Mutating a nanobody against ferrous iron transport protein A

The target was ferrous iron transport protein A from Anaerolineae, a small protein associated with bacterial iron uptake. The site considered here spanned several strands, their neighboring loops and a few helix residues.

Target sequence: MTLLEVPSGKRARLVKVHDSLRAKLKTHGLHIGDDLRILRVAPLGGPLLVEVNGREIALGRAVAEKIFVEVE

Starting nanobody sequence: EVQLVESGGGLVQAGGSLRLSCVASGITISGKVLAWYRQPPGNERDWVATISPFGPNYADSVKGRFTVSRDNAKNTLYLQMNSLEPEDTATYYCWDMRRDIWGQGTLVTVSS

The two are predicted to dock like this:
């Protein structure tokens, strides 16, 4: 499933990313196999607040649609 | 107590520029995720921009015209609005995403 589909508060593992995002995510320290936790989904078109590797980041919905995970 | 206070709104002609400020107290904004939302008259709030350690992110409708930034020394979030259009008329709010805290808003009116 895409990261956008994961319920708030759930943990997920990064399994695949769209090729267009691979370099950008690598630059920010996101790798296949990383554990992600959805902390909050901003309302009304806003981004996702995600915790990864001890850091909080905001991911736009268009980016989240291109990130594929397995819910744990 | 955490508070966010927006300022800098006003009347501006189409094509003009305006910079909004959101001063935070009770927290340090460095390294935090903060957002700007806006509520056009008679409509629901819409997301405008977010700033995080991953960098800024913008709604398509404002991309290339608006810039979100922060000044850690002043504990202040900014929204630089350029090439303003009448459709940008709204009350603008800042939001602390993790803590779910909103400011009271500042009104921006763009006239043709």
């Amino acid at each position: 499933m895409t990261l956008l589909e994961v319920p708030s508060g759930k943990r997920a593992r990064l399994v695949k990313v769209h090729d267009s995002l691979r370099a950008k995510l690598k630059t920010h320290g996101l790798h296949i196999g990383d554990d992600l936790r959805i902390l909050r989904v901003a309302p009304l078109g806003g981004p996702l607040l995600v915790e990864v590797n001890g850091r909080e980041i905001a991911l736009g919905r268009a980016v989240a649609e291109k990130i594929f995970v397995e819910v744990e | 107590e955490v508070q966010l206070v927006e300022s800098g709104g006003g009347l501006v002609q189409a094509g003009g520029s305006l910079r909004l400020s959101c001063v935070a107290s009770g927290i340090t904004i460095s390294g935090k995720v903060l957002a700007w939302y806006r509520q056009p008259p008679g409509n629901e709030r819409d997301w405008v921009a977010t700033i995080s350690p991953f960098g800024p992110n913008y709604a398509d409708s404002v991309k290339g015209r608006f810039t979100v930034s922060r000044d850690n020394a002043k504990n202040t979030l900014y929204l630089q609005m350029n090439s303003l259009e009448p459709e940008d008329t709204a009350t603008y709010y800042c939001w602390d995403m993790r803590r779910d805290i909103w400011g009271q808003g500042t009104l921006v009116t763009v006239s043709s």

All structures and binding outcomes below were predicted by computer, not measured. Residues are numbered sequentially along each chain, without an antibody numbering scheme. Each mutant was made from, and compared with, the best nanobody so far, called the reference.

The first mutation, V33R, lay in CDR1, the first of the nanobody's three binding loops. The starting design could not be placed reliably on the target, so the valine's contacts were unknown. According to the prediction, the mutant bound worse than the reference. It could not be placed either, leaving the cost of the long, charged side chain unexplained.

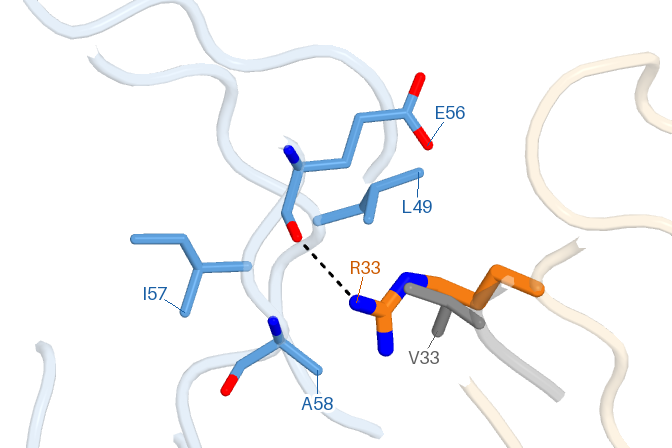
V33R is shown near target L49, E56, I57 and A58, with the old side chain gray, the new one orange and target residues blue. These views use one predicted model apiece and draw its polar contacts as dashes; the text follows the consensus of the predictions, so the two can differ.

D100W exchanged a CDR3 aspartate, whose partners were also unknown, for a large aromatic residue. Predicted binding stayed about where it was. No dependable pose emerged, and the aspartate was kept.

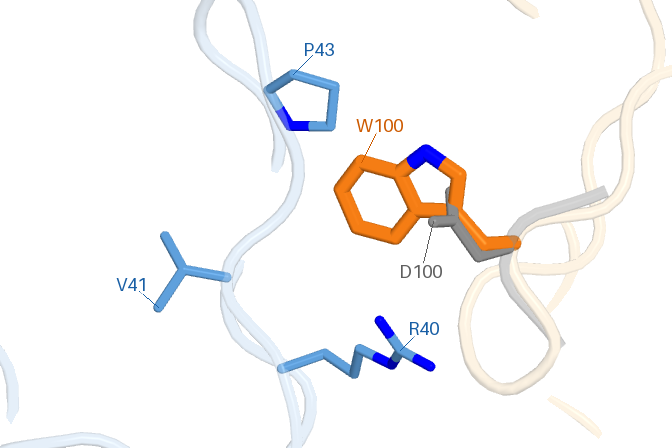
D100W is shown with target R40, V41 and P43.

T50S removed a methyl group from a CDR2 threonine with no established contacts. The modelled complex showed essentially unchanged binding. Its geometry remained uncertain, and the threonine stayed.

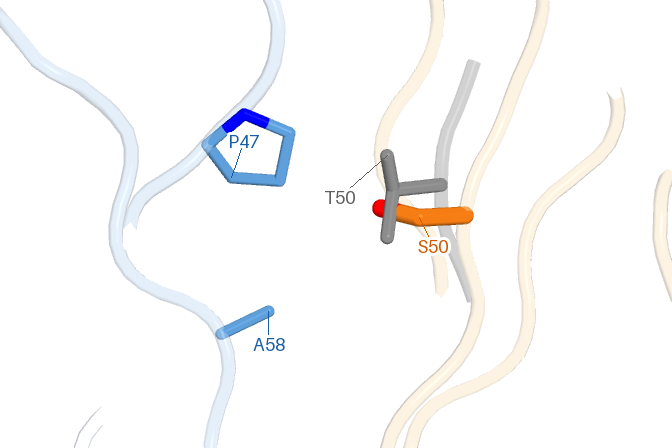
T50S is shown with target P47 and A58.

V33M replaced the unplaced CDR1 valine with a longer nonpolar side chain. This seemed to hurt predicted binding. There were no reliable contacts to interpret, although the results for arginine and methionine together suggested a preference for a compact residue.

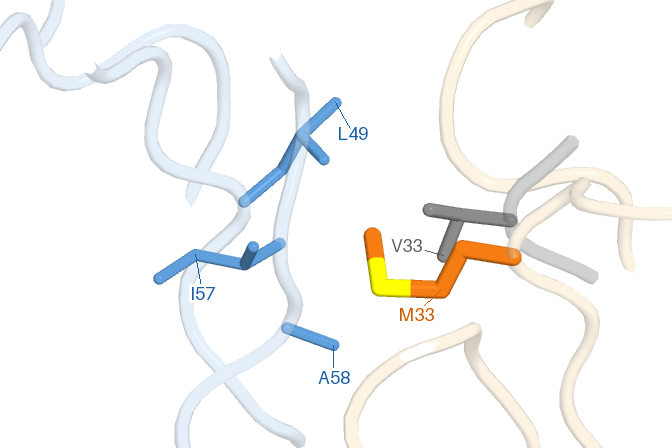
V33M is shown with target L49, I57 and A58.

R98L substituted leucine for a CDR3 arginine whose partners were undetermined. The likely effect, as computed, was weaker binding. Without a trustworthy pose, the loss could not be traced to any interaction.

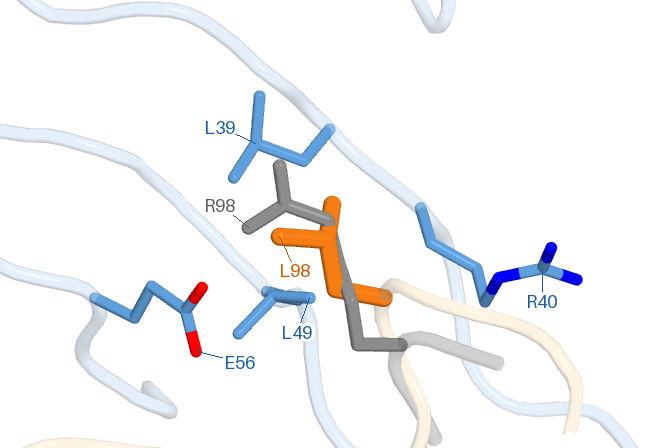
R98L is shown with target L39, R40, L49 and E56.

F54V shrank a CDR2 phenylalanine, also without assigned contacts. The mutant's affinity was estimated to be close to that of the reference. The valine could be located against target H28 and I57, but this brought no clear advantage, and the starting design remained the reference.

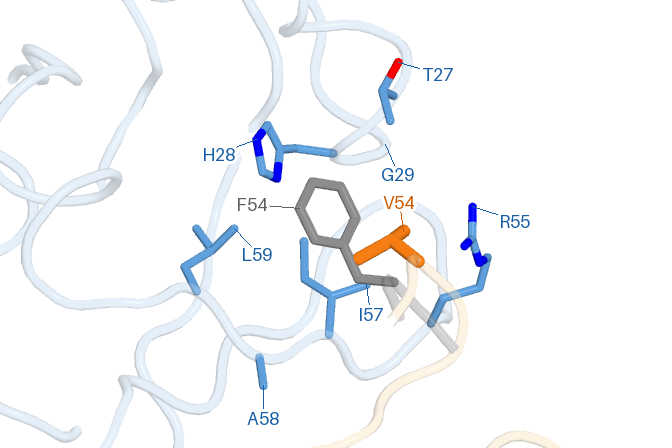
F54V is shown with target H28, I57, A58 and L59.

M97Y put tyrosine in place of a CDR3 methionine with no known partners. The mutant was predicted to bind better and became the reference. The ring rested on target A42, P47 and L49, the hydroxyl hydrogen-bonded to the backbone of P47, and the residue's own backbone bonded to target R40. Tyrosine probably suited this spot because it could both cover a nonpolar patch and reach a polar backbone group.

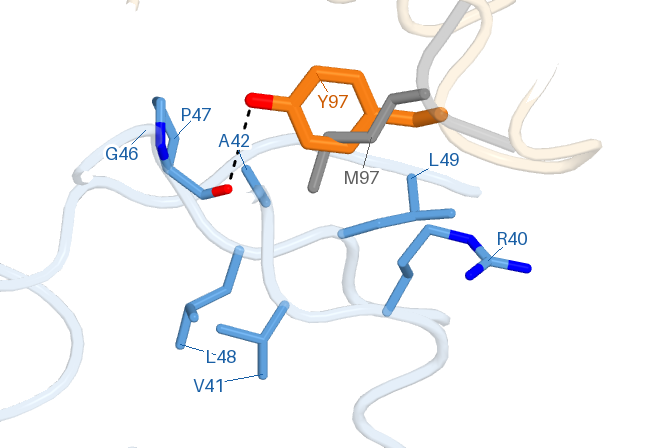
M97Y is shown with target R40, A42, P47 and L49.

R98Y altered the adjacent arginine, which now formed a salt bridge with target E56 and a hydrogen bond from its backbone to target R40. Predicted binding went down. The nanobody no longer had a well-defined position, perhaps because tyrosine could not supply the charge that paired with E56.

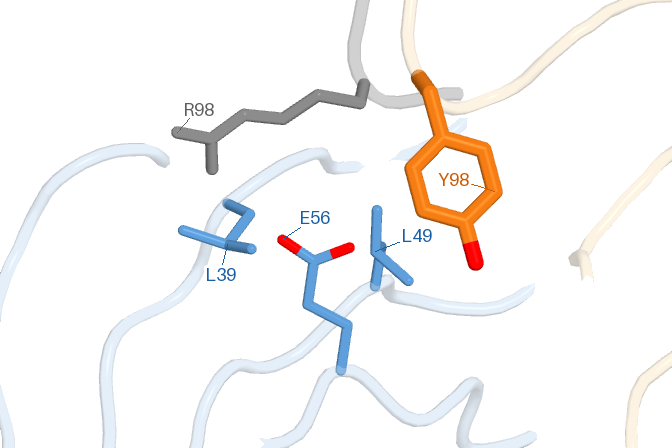
R98Y is shown with target L39, L49 and E56.

R98Q replaced the same partner of target E56 and R40 with a neutral, polar residue. The computed complex showed impaired binding, and its pose was again unreliable. Leucine, tyrosine and glutamine had all fallen short, suggesting that arginine's charge and reach mattered here.

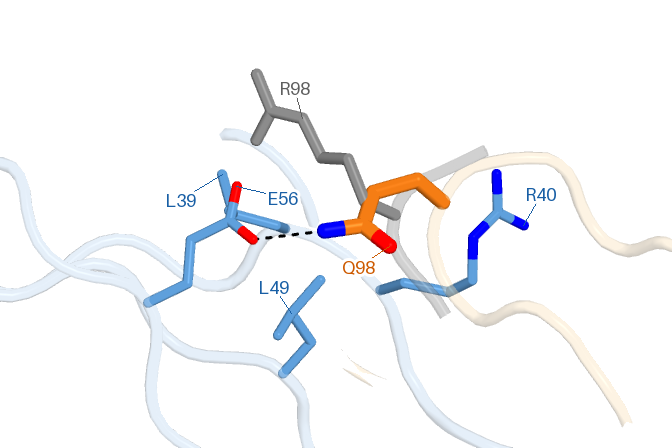
R98Q is shown with target L39, R40, L49 and E56.

T50D introduced an acid where the CDR2 threonine lay against target P47. In the prediction, this seemed to hurt binding severely, and no convincing pose remained. Since serine had been tolerated in the starting design, a plausible cause was the cost of stripping water from a charge beside a nonpolar proline.

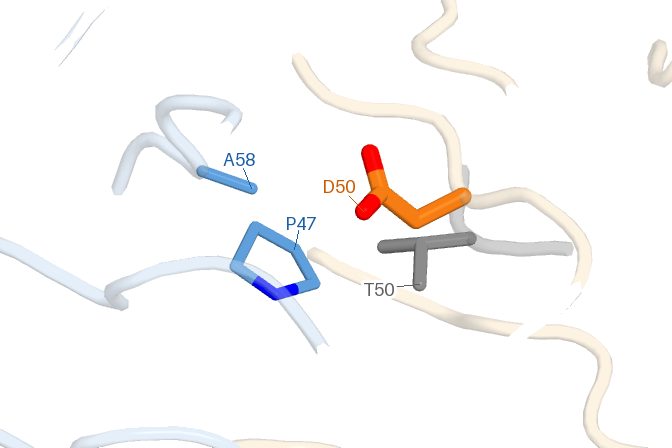
T50D is shown with target P47 and A58.

F54N placed a small amide where the CDR2 phenylalanine touched target H28, L30, I57 and L59. The expected effect was stronger binding, and F54N joined M97Y in the reference. Asparagine kept the I57 contact and hydrogen-bonded to the backbone of target A58, while nanobody R98 gained contact with target L39. The new bond may have outweighed the lost packing, as simply shrinking the residue to valine had earlier made little difference.

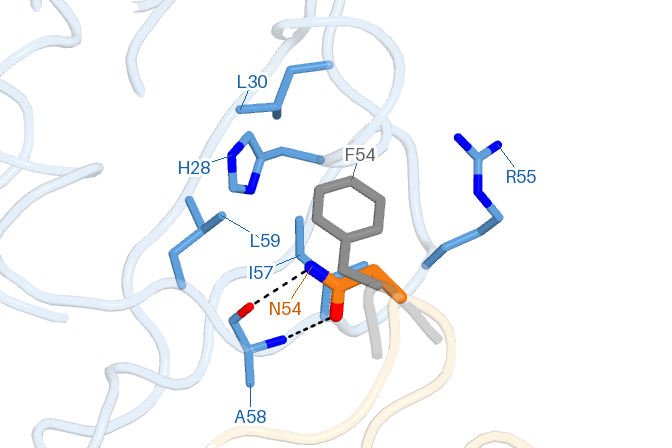
F54N is shown with target H28, L30, I57, A58 and L59.

S52R enlarged a CDR2 serine that sat against target I57 and A58. Affinity was estimated to be far lower than that of the reference. The mutant could not be positioned with confidence, possibly because arginine had no room so close to the target strand.

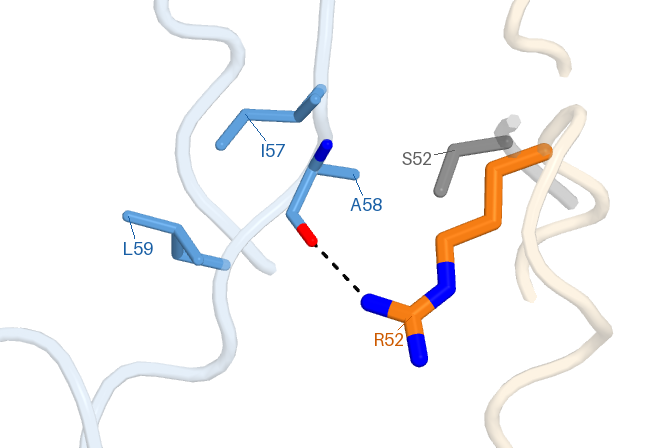
S52R is shown with target I57, A58 and L59.

N54S shortened the CDR2 asparagine that touched target I57 and bonded to the backbone of A58. According to the prediction, this mutant bound worse. Serine preserved both interactions, so the local contacts did not explain the decline. Farther away, nanobody R98 lost its packing against target L39 and L49, which may have contributed.

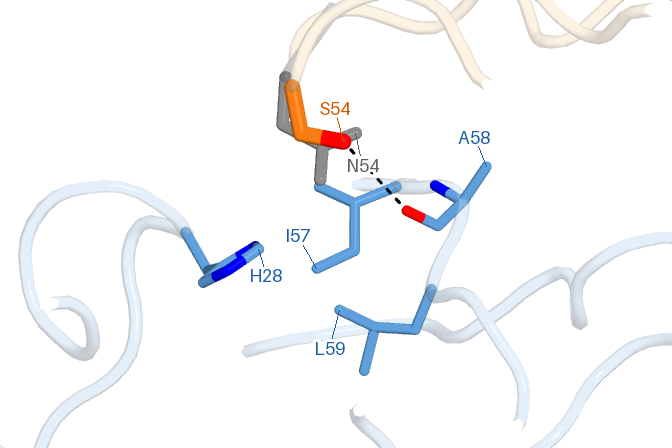
N54S is shown with target H28, I57 and A58.

N57W introduced tryptophan at a CDR2 position where asparagine touched only target P47. Predicted binding rose sharply, and the mutation was added to the reference. Tryptophan spread across target H28, P47, A58, L59, G60 and V63 and hydrogen-bonded to the backbone of A58. Nanobody N54 also gained a hydrogen bond to target H28, although nanobody V33 and S52 lost contact with target E56 and I57, respectively. The indole probably helped by covering surface beyond asparagine's reach while offering its NH to the backbone.

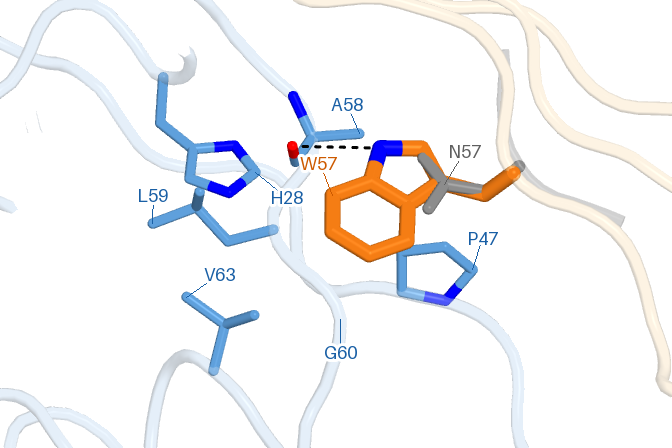
N57W is shown with target H28, P47, A58, L59, G60 and V63.

Y97D changed the CDR3 tyrosine, which lay on target A42 and L49 and hydrogen-bonded to R40 and the P47 backbone. The modelled complex showed poorer binding. Aspartate retained the R40 and L49 interactions but lost the others, and it sat near the like charge of target E56. Despite new framework contacts with target L44, repulsion and the missing ring probably tipped the balance.

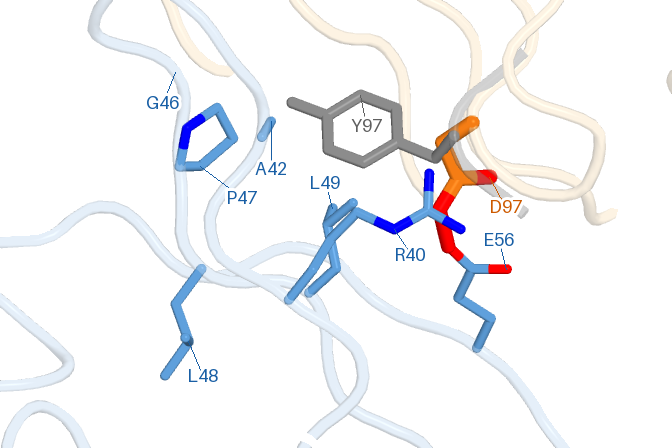
Y97D is shown with target R40, A42, P47, L49 and E56.

Y97W set a larger ring in the tyrosine's place among target R40, A42, P47 and L49. This appeared to harm predicted binding greatly. Tryptophan leaned on R40, P47 and L49 but lacked the A42 contact and the bond to P47. Nanobody R98 lost its backbone bond to target R40 and approached the like-charged target R37, though it gained a salt bridge with target E51. The extra bulk may have unsettled the loop.

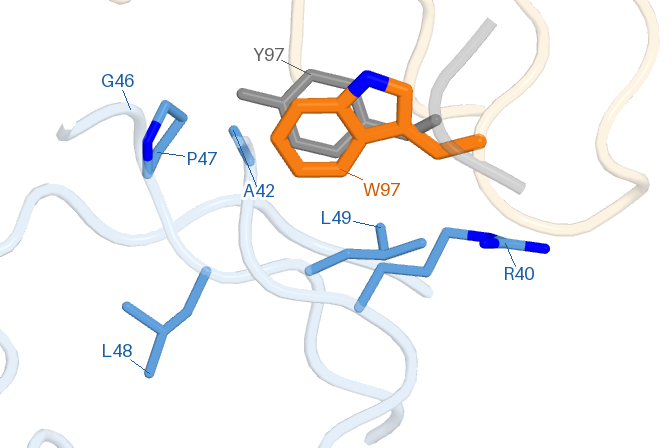
Y97W is shown with target R40, A42, P47 and L49.

W57S substituted serine for the CDR2 tryptophan that covered target H28, P47, A58 to G60, and V63. The computed effect was much weaker binding. Serine only grazed P47, and nanobody N54 lost its hydrogen bond to target H28. This supported the inference that the position needed a side chain broad enough to span the patch.

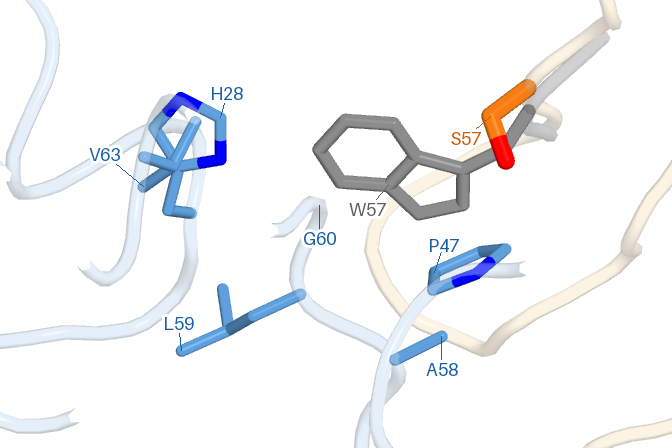
W57S is shown with target H28, P47, A58, L59, G60 and V63.

Y97R brought a positive charge to the position where tyrosine contacted target R40, A42, P47 and L49. The estimated affinity was far below that of the reference. Arginine touched target L39 and L49 and formed a salt bridge with E56, but gave up the A42 contact and the hydrogen bonds to R40 and P47. Like aspartate and tryptophan, it apparently could not replace the fit of tyrosine's ring and hydroxyl.

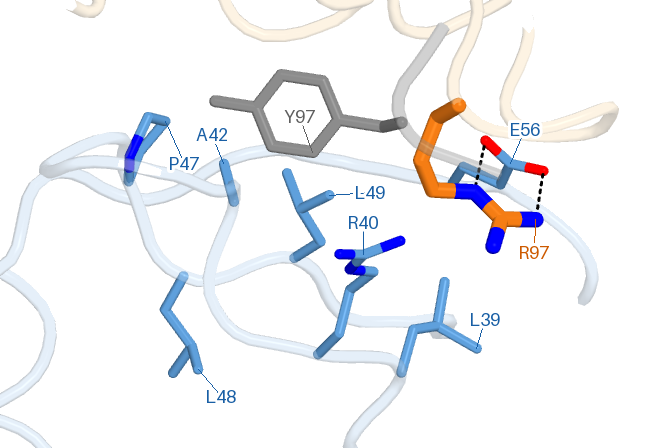
Y97R is shown with target L39, R40, A42, P47, L49 and E56.

The best design overall was F54N+N57W+M97Y. It was predicted to bind far better than the starting nanobody, with moderate confidence in the modelled interface.

Final nanobody sequence: EVQLVESGGGLVQAGGSLRLSCVASGITISGKVLAWYRQPPGNERDWVATISPNGPWYADSVKGRFTVSRDNAKNTLYLQMNSLEPEDTATYYCWDYRRDIWGQGTLVTVSS

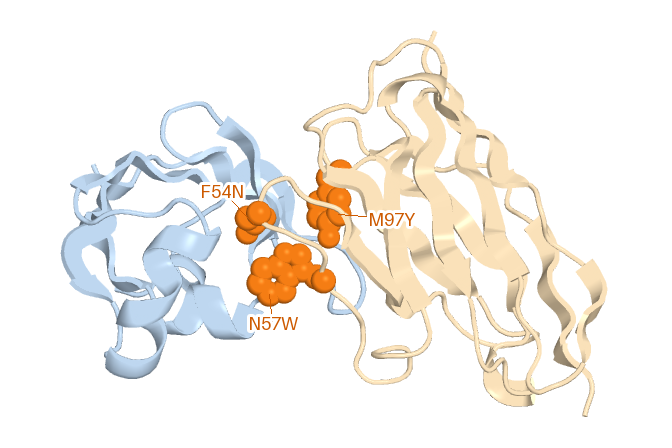
The final complex is shown with the target pale blue, the nanobody pale orange and the side chains of F54N+N57W+M97Y as orange spheres.

For this target, the predictions favored side chains that combined packing with a hydrogen bond to the target's backbone. Tyrosine at nanobody position 97 did this around target A42, P47 and L49. Tryptophan at 57, the largest single gain, and asparagine at 54 did it around target H28 and A58. Arginine was preferred at nanobody position 98, opposite target E56. Nanobody D100 paired with target R40, and nanobody Y37, W47, W95 and W102 lined the target loop from A42 to P47, although the value of these supporting contacts was not established.

The predictions also favored keeping compact, uncharged residues at nanobody positions 33, 50 and 52. They argued against long side chains at 33 or 52, an acid at 50, serine at 54 or 57, and loss of the charge at 98. At 97, neither a larger ring nor a new salt bridge made up for removing the tyrosine.